The target is a peptidylprolyl isomerase from Hexamita inflata.

Target sequence: MNIEKKILRPGDGQHFPLRGQTITIHYTGAFTNKTVFDSSRHRNQVYRFRLGLDQTIKAFDIFYQMSLREHVVIKVPWQLAYGELGLPNVVPPKTDVMFDLELLKID

Starting nanobody, numbered sequentially rather than by an antibody scheme: QVQLVESGGGLVQAGGSLRLSCAASGFTSDYLDFYWYRQAPGKEREWVAAIAWLSGITRYADSVKGRFTISRDNAKNTVYLQMNSLKPEDTAVYYCNVKERLSTIGIRRYWGQGTQVTVSA

Computed backbone of the complex, before any changes:
């Protein structure tokens, strides 16, 4: 329900992505004890998706509230991440997670 | 082309049973999670049950535990919801929903058209 957001680096305060736009990000997902379960940075590969079209876990709708180059850490209730079923062999059911998110580009 | 087709709804008296089916086609991935949701008139759509395709793990809303069972037939790409001990409160349109996992964070969702379940007193 509630996502706690902490800004590590403010964005430009002017360019916010809209529904349907493709955005380019880096993300790192971790458990609340800080153990990383996935990271685009560790693969040296940015992630791109269209915002608002159900192409990601629900927590990534937070990008509507981020301006270009904003870098944040969010604490995400499981209902907005991996839910009742979790992600097999990666995230257990009903597990809150954290994400380090950086908005790199808005197309 | 992905399709979800629900069937099995109808009118039943309280205490009775129905079995809903959700036939899925057009998916190219094994990373599918199946959900049943329901929506009563004037209410928000609510989650009912879920089954993970690969692990087979099932989960249920508290309001249906012990009465409803979700199951699957991998050969037919079909998921079932067995609804026993039905109550008037179970009256709703029941929707099949599939979450296709594309990566750790990437997903795609699909919804069926819904099937009406009506439970008379």
């Amino acid at each position: 329900m509630n996502i706690e957001k902490k800004i590590l680096r403010p964005g430009d305060g002017q360019h916010f992505p809209l529904r349907g736009q493709t955005i380019t990000i880096h993300y790192t997902g971790a458990f609340t004890n800080k153990t990383v379960f996935d990271s685009s940075r560790h693969r040296n590969q940015v992630y791109r998706f269209r915002l608002g079209l159900d192409q990601t876990i629900k927590a990534f709708d937070i990008f509507y509230q981020m301006s270009l180059r904003e870098h944040v850490v969010i604490k995400v209730p499981w209902q907005l991440a991996y839910g009742e079923l979790g992600l097999p062999n990666v995230v257990p059911p009903k597990t809150d997670v954290m994400f380090d998110l950086e908005l790199l580009k808005i197309d | 082309q992905v399709q979800l087709v629900e069937s099995g709804g109808g009118l039943v008296q309280a205490g009775g049973s129905l079995r809903l089916s959700c036939a899925a086609s057009g998916f190219t991935s094994d990373y599918l999670d199946f959900y049943w949701y329901r929506q009563a008139p004037g209410k928000e759509r609510e989650w009912v049950a879920a089954i993970a395709w690969l692990s087979g793990i099932t989960r249920y809303a508290d309001s249906v535990k012990g009465r409803f069972t979700i199951s699957r037939d991998n050969a037919k790409n079909t998921v079932y919801l067995q609804m026993n001990s039905l109550k008037p409160e179970d009256t709703a349109v029941y929707y099949c929903n599939v979450k296709e996992r594309l990566s750790t964070i990437g997903i795609r969702r699909y919804w069926g058209q819904g099937t009406q379940v009506t439970v008379s007193a």

Every structure and outcome here comes from a computer prediction, and nothing has been measured in a laboratory.

## Positions 105 and 107

Problem: The starting nanobody is the incumbent, the design to beat. With I105→F and I107→H in CDR3, would it be a stronger or a weaker candidate for binding?

Solution: Far weaker, the prediction suggests, and the incumbent stays. The binder's I105 normally sits among the target's aromatic Y27, Y47, F60 and F99, while I107 hydrogen-bonds backbone to backbone with target Q55. The candidate cannot be placed reliably on the target. Phenylalanine may overfill the pocket, though histidine could also be responsible.

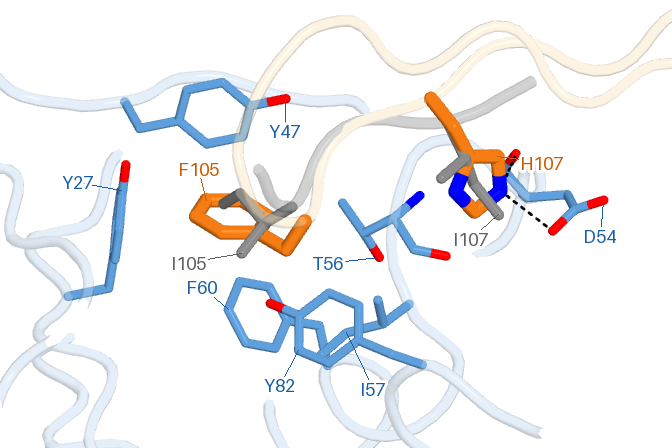
I105→F and I107→H near target Y27, Y47, T56 and F60, with old side chains gray, new ones orange and target residues blue. Here and below, any dashes link polar atoms that lie close in one sampled model; only those that persist from model to model count as bonds in the text.

## Positions 59 and 107

Problem: How does R59→T in CDR2, together with I107→F, look for binding?

Solution: Promising: predicted binding improves, and this becomes the incumbent. R59 lay against target E84 and P93; the shorter threonine hydrogen-bonds to E84. F107 keeps the backbone bond to target Q55 and spreads over D54, Q55 and T56. Elsewhere, binder R109 gains a salt bridge with target D54, and binder A52 and I57 meet target L85. This comparison alone cannot divide the credit.

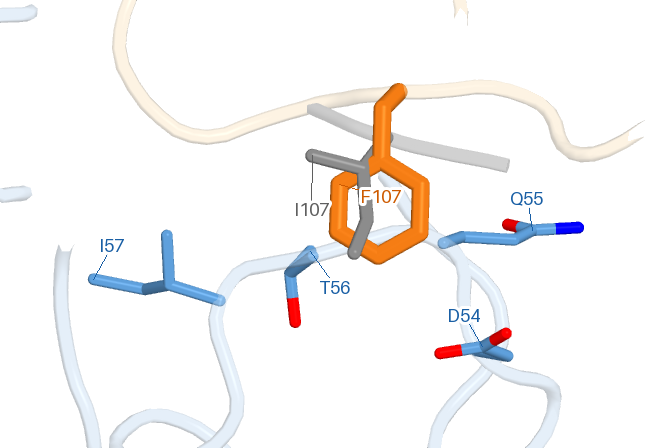
I107→F beside target D54, Q55 and T56.

## Position 55

Problem: What's the likely effect of S55→Y in the binder's CDR2?

Solution: Likely a loss in binding, so serine stays. It only grazes target P88, whereas tyrosine reaches N89 and hydrogen-bonds to it. However, binder T59 loses its bond to target E84, and binder I57 leaves target L85. The larger residue may buy its new contact by displacing CDR2.

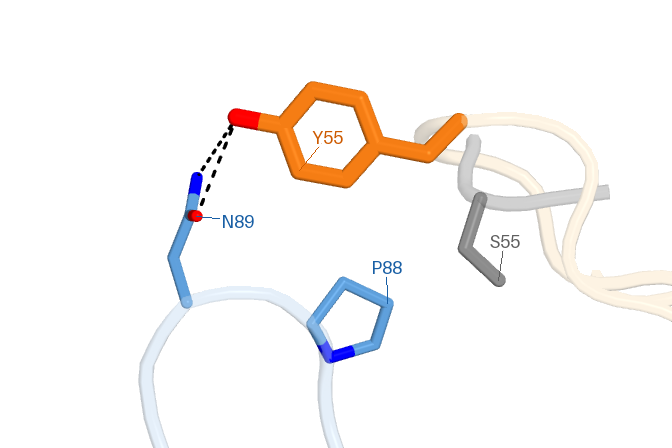
S55→Y near target P88 and N89.

## Positions 35 and 106

Problem: Would Y35→W in CDR1 and G106→T in CDR3 make a stronger or a weaker candidate?

Solution: Neither; it seems equivalent in the prediction, and is not kept. Both original residues make only glancing contact. W35 now rests against target L85 and T106 against target Y47, but the extra contact brings no evident benefit.

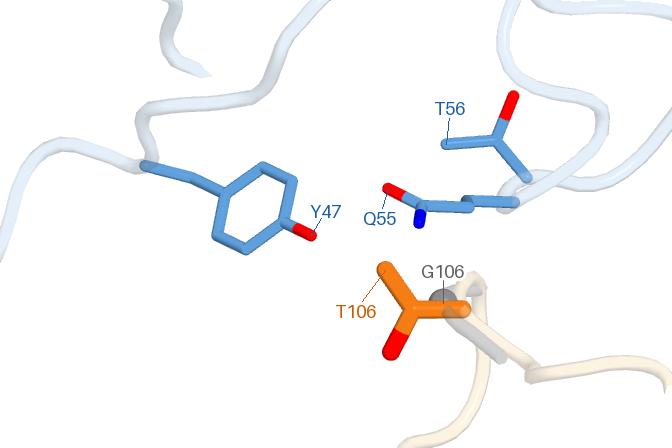
G106→T near target Y47, Q55 and T56.

## Positions 51 and 55

Problem: How do the binder's CDR2 replacements I51→V and S55→Q look for binding?

Solution: Poor; predicted binding deteriorates and the incumbent stands. Valine, like isoleucine, merely brushes target L85, and glutamine finds no lasting partner. As with tyrosine at 55, binder T59 loses its bond to target E84, hinting that serine helps CDR2 sit well.

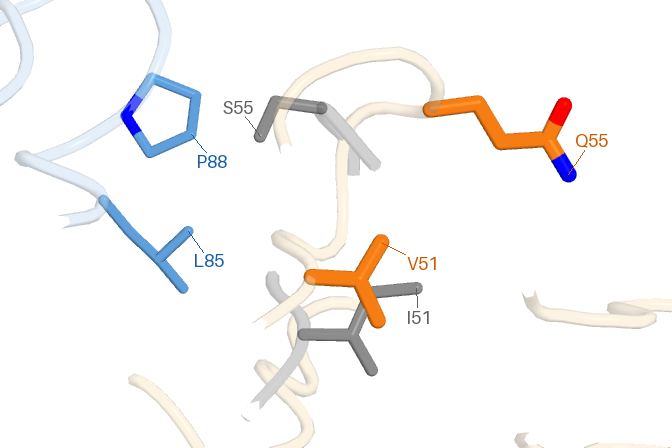
I51→V and S55→Q near target L85 and P88.

## Positions 52 and 107

Problem: What's the likely effect of A52→P in CDR2 with F107→W in CDR3?

Solution: Likely a loss in binding, and neither is kept. Tryptophan adds hydrogen bonds to target D54 and reaches target I57. But proline gives up alanine's contact with target L85, binder D33 and I57 leave L85 too, and the T59 bond to target E84 disappears. Rigid proline may distort CDR2, although its effect is not isolated.

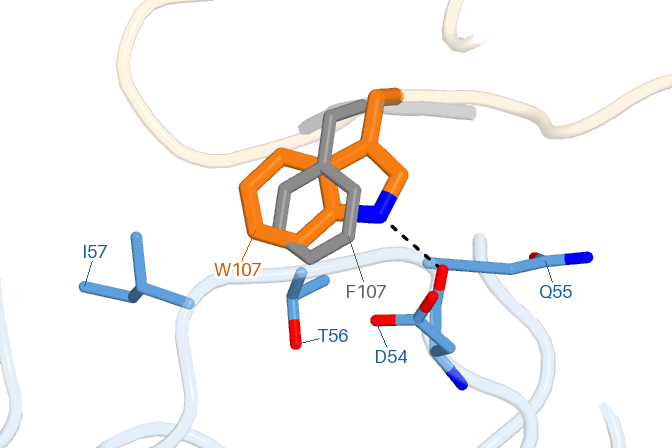
F107→W beside target D54, Q55, T56 and I57.

## Positions 101 and 103

Problem: Would R101→Y and S103→K, both in CDR3, give a stronger or a weaker candidate?

Solution: Neither; predicted binding is about the same, and the incumbent remains. Arginine touches target L87, and tyrosine adds Y82. Lysine leans on target Y47, which serine hardly reached, but brings its positive charge close to target R43. An aromatic gain and a repulsion may cancel, or both may matter little.

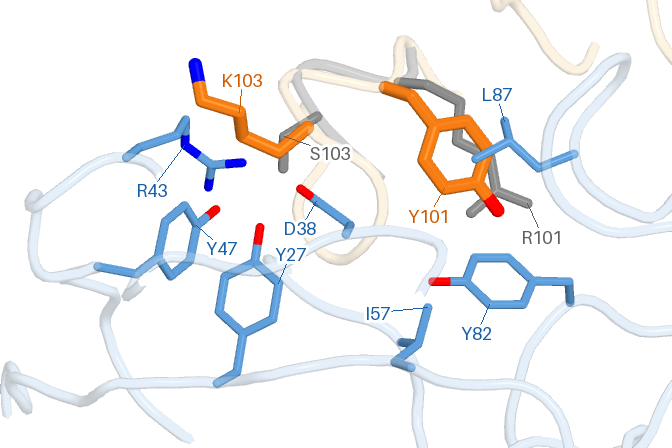
R101→Y and S103→K among target R43, Y47, Y82 and L87.

## Position 33

Problem: How does D33→L in CDR1 look for binding?

Solution: Poor; binding is predicted to deteriorate, so aspartate stays. Both side chains contact target L85, and leucine might seem the natural partner for another leucine. Yet binder A52 loses its own contact with L85. Perhaps the bulkier residue crowds it out; the contacts do not settle this.

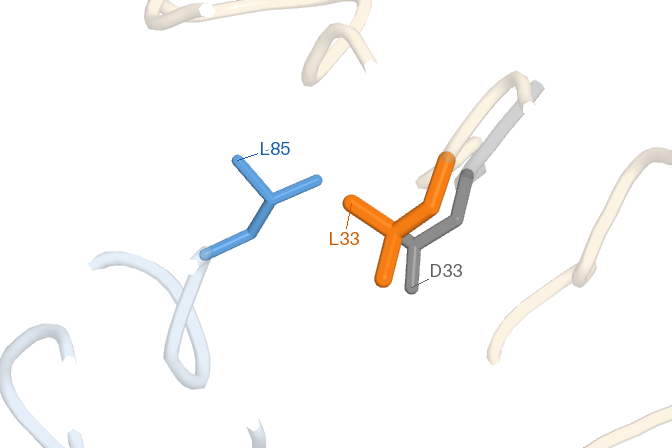
D33→L beside target L85.

## Positions 33 and 107

Problem: What's the likely effect of D33→Y combined with F107→T?

Solution: Likely a loss in binding, leaving the incumbent in place. Y33 keeps contact with target L85 and adds a hydrogen bond to the G86 backbone. T107 bonds to the backbone of target D54 and T56 but gives up phenylalanine's close packing. That lost packing, or extra bulk at 33, may outweigh the new bonds.

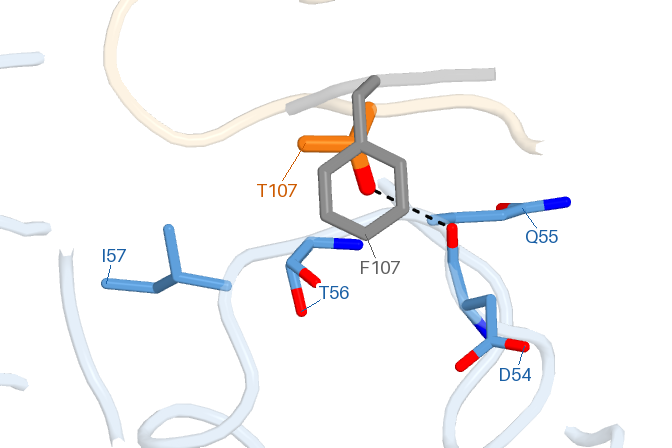
F107→T beside target D54, Q55 and T56.

## Positions 33 and 103

Problem: Would D33→P with S103→M be a stronger or a weaker candidate?

Solution: Much weaker, by prediction, and it is dropped. In the incumbent, D33 meets target L85 and S103 skims target Y47. The candidate yields no trustworthy complex, so there are no new contacts to read. Proline could bend CDR1 unfavorably, but methionine cannot be cleared.

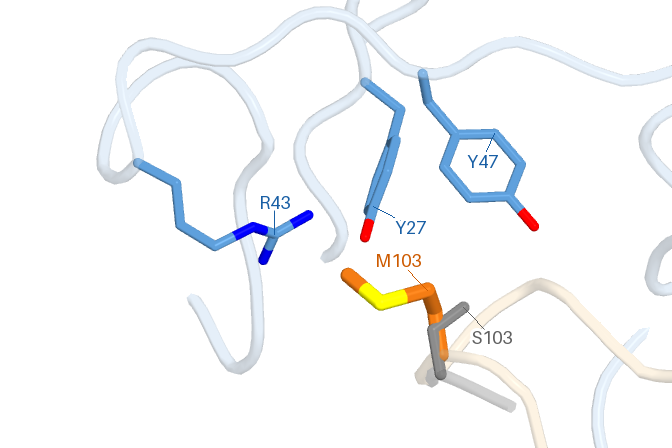
S103→M near target Y27, R43 and Y47.

## Positions 31 and 55

Problem: How do Y31→L in CDR1 and S55→L in CDR2 look for binding?

Solution: Very poor; predicted binding deteriorates sharply, and both are discarded. Y31 lightly touches target L87 and P88, and S55 grazes P88, but neither leucine makes steady contact. Binder I57 leaves target L85, and T59 again loses its bond to target E84. Residues at the rim may matter by positioning their neighbors.

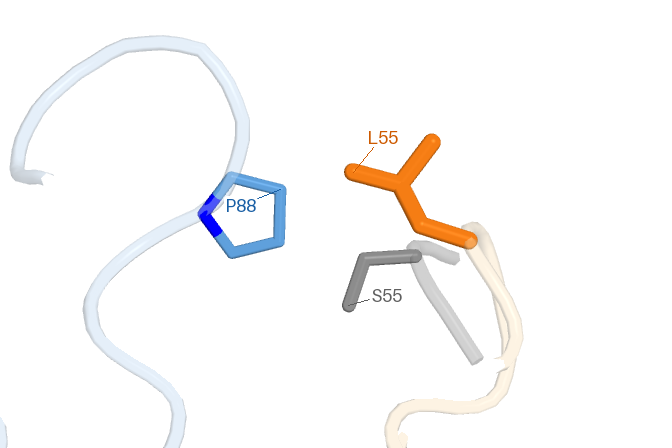
S55→L near target P88.

## Positions 59 and 105

Problem: What's the likely effect of T59→H together with I105→L?

Solution: Likely a large loss in binding, so the incumbent holds. Histidine bonds to the backbone of target E84 and touches L85. Leucine occupies the same aromatic pocket as isoleucine, but its backbone bonds to target T56 in place of the backbone pairing with target I57. Branching farther from the backbone may seat it differently, though histidine may share the blame.

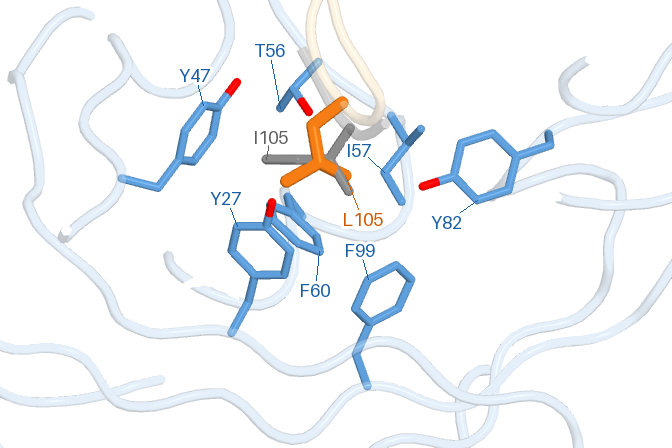
I105→L among target Y27, Y47, T56, I57, F60 and F99.

## Position 107

Problem: Would F107→I, restoring the original residue, make a stronger or a weaker candidate?

Solution: Neither; the two seem equivalent in the model, and phenylalanine stays. Isoleucine covers the same target residues, D54, Q55 and T56, and keeps the backbone bond to Q55. Since this candidate differs from the start only by R59→T, that replacement probably supplied the earlier gain.

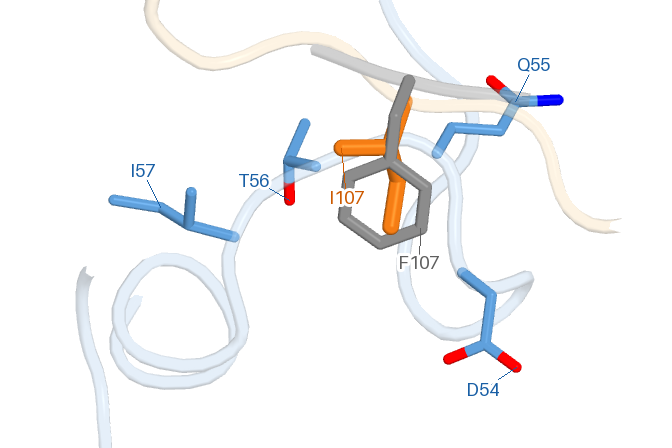
F107→I beside target D54, Q55 and T56.

## Positions 105 and 107

Problem: How does I105→V with F107→Q look for binding?

Solution: Promising: predicted binding improves, and both enter the incumbent. Valine, branched next to the backbone like isoleucine, keeps the aromatic pocket contacts and the backbone pairing with target I57. Glutamine retains the bond to target Q55 and adds hydrogen bonds to the D54 side chain and the D54 and T56 backbone. Its long, polar side chain plausibly suits this loop, but neither replacement is tested alone.

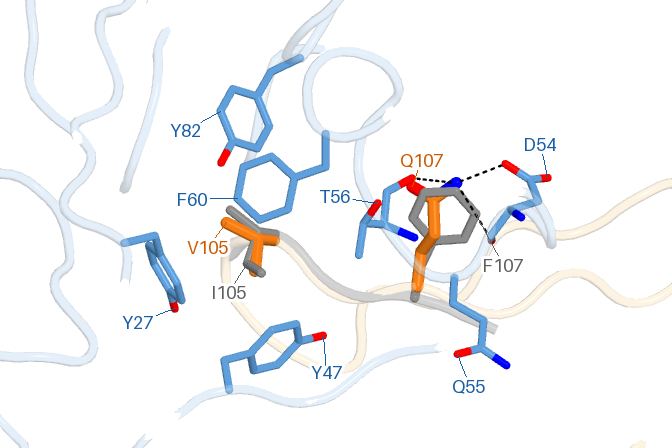
I105→V and F107→Q among target Y27, Y47, D54, Q55, T56 and F60.

## Positions 103 and 109

Problem: What's the likely effect of S103→G and R109→G in CDR3?

Solution: Likely a loss in binding, so neither is carried forward. Position 103 only trades a faint contact with target Y47 for one with L87, but removing R109 breaks the salt bridge with target D54. That is the simplest explanation, although the glycines could also loosen the loop.

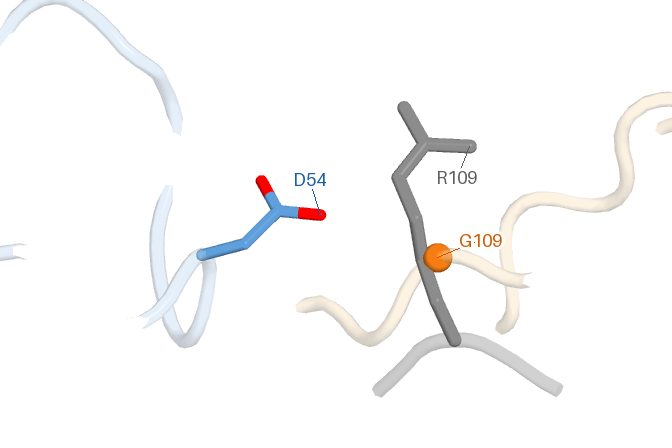
R109→G beside target D54.

## Positions 54 and 105

Problem: Would the binder's L54→I in CDR2, with V105→Y, give a stronger or a weaker candidate?

Solution: Far weaker, the prediction indicates, and the incumbent is unchanged. L54 normally rests on target P88 and V105 in the aromatic pocket, but this candidate finds no dependable binding position. Together with the phenylalanine result, this suggests the pocket lacks room for a ring, though both came with another replacement.

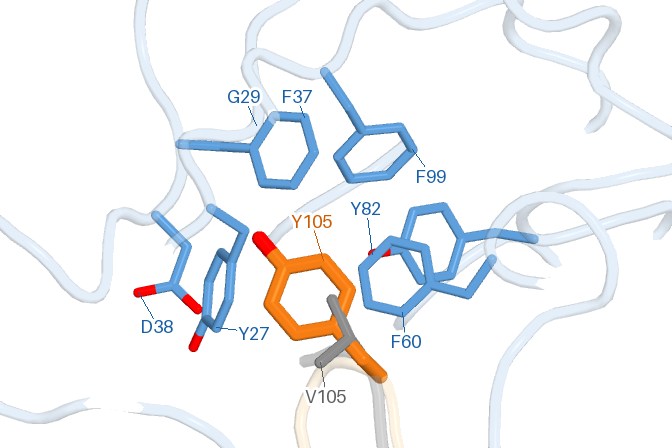
V105→Y among target Y27, F37, F60, Y82 and F99.

## Positions 54 and 103

Problem: How do the binder's L54→Y and S103→I look for binding?

Solution: Poor; modelled binding deteriorates, and the pair is set aside. Tyrosine keeps leucine's contact with target P88 and hydrogen-bonds to N89, while isoleucine meets target Y47 more fully than serine. Binder T104 loses touch with target F37, but the contacts offer no clear explanation.

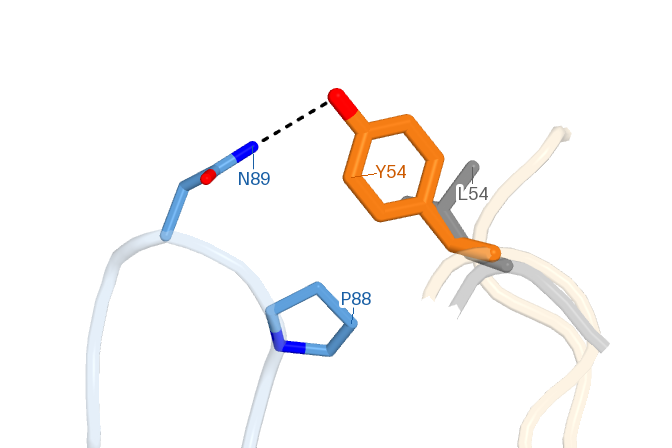
L54→Y near target P88 and N89.

## Position 101

Problem: What's the likely effect of R101→W in CDR3?

Solution: Likely a gain in binding, and it becomes the incumbent. Arginine contacted only target L87; tryptophan spans target I57, Y82 and L87, and binder Y31 also settles against L87. The broad ring probably covers this hydrophobic patch better than arginine, or than tyrosine, which did not reach I57.

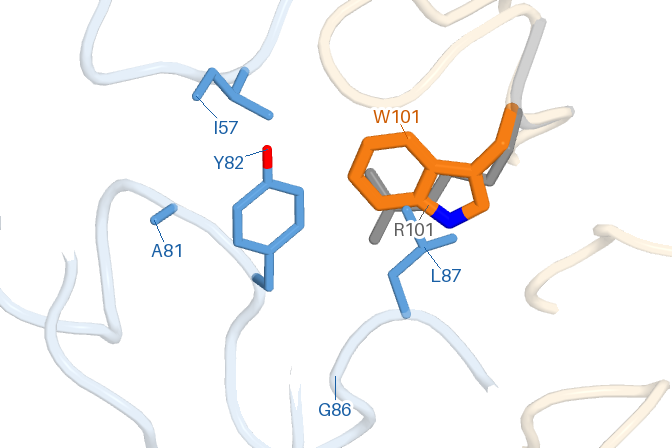
R101→W among target I57, Y82 and L87.

## The resulting design

The best design overall carries R59→T, R101→W, I105→V and I107→Q. It is predicted to bind far better than the start, with a confidently modelled interface.

Final sequence: QVQLVESGGGLVQAGGSLRLSCAASGFTSDYLDFYWYRQAPGKEREWVAAIAWLSGITTYADSVKGRFTISRDNAKNTVYLQMNSLKPEDTAVYYCNVKEWLSTVGQRRYWGQGTQVTVSA

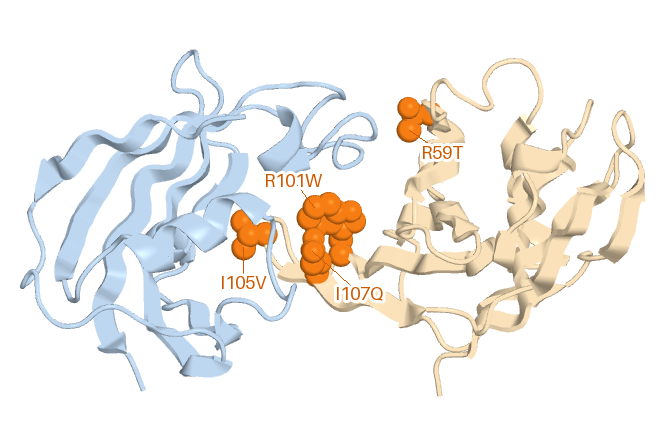
The whole final complex, with the target pale blue, the binder pale orange and side chains that differ from the start as orange spheres.

## What the target wants

In CDR3, the predictions favor a compact, branched residue at 105, valine or isoleucine, set among target Y27, Y47, F60 and F99 and paired with the I57 backbone. They favor tryptophan at 101, over target I57, Y82 and L87. T104, never varied, bonds to target D38 and Y82. Position 107 tolerates some variety while holding the Q55 backbone; glutamine, in company with V105, fares best. Arginine at 109 complements target D54.

Along the target's E84 to P88 loop, they favor binder T59 bonded to E84, binder D33, A52 and I57 around L85, and binder L54 against P88, with serine kept at 55.

They disfavor replacing D33 or enlarging S55. On the less certain evidence of paired replacements, they also disfavor rings or leucine at 105, proline at 52 and losing R109. A new contact often brings no predicted gain, particularly when existing ones are lost along the way.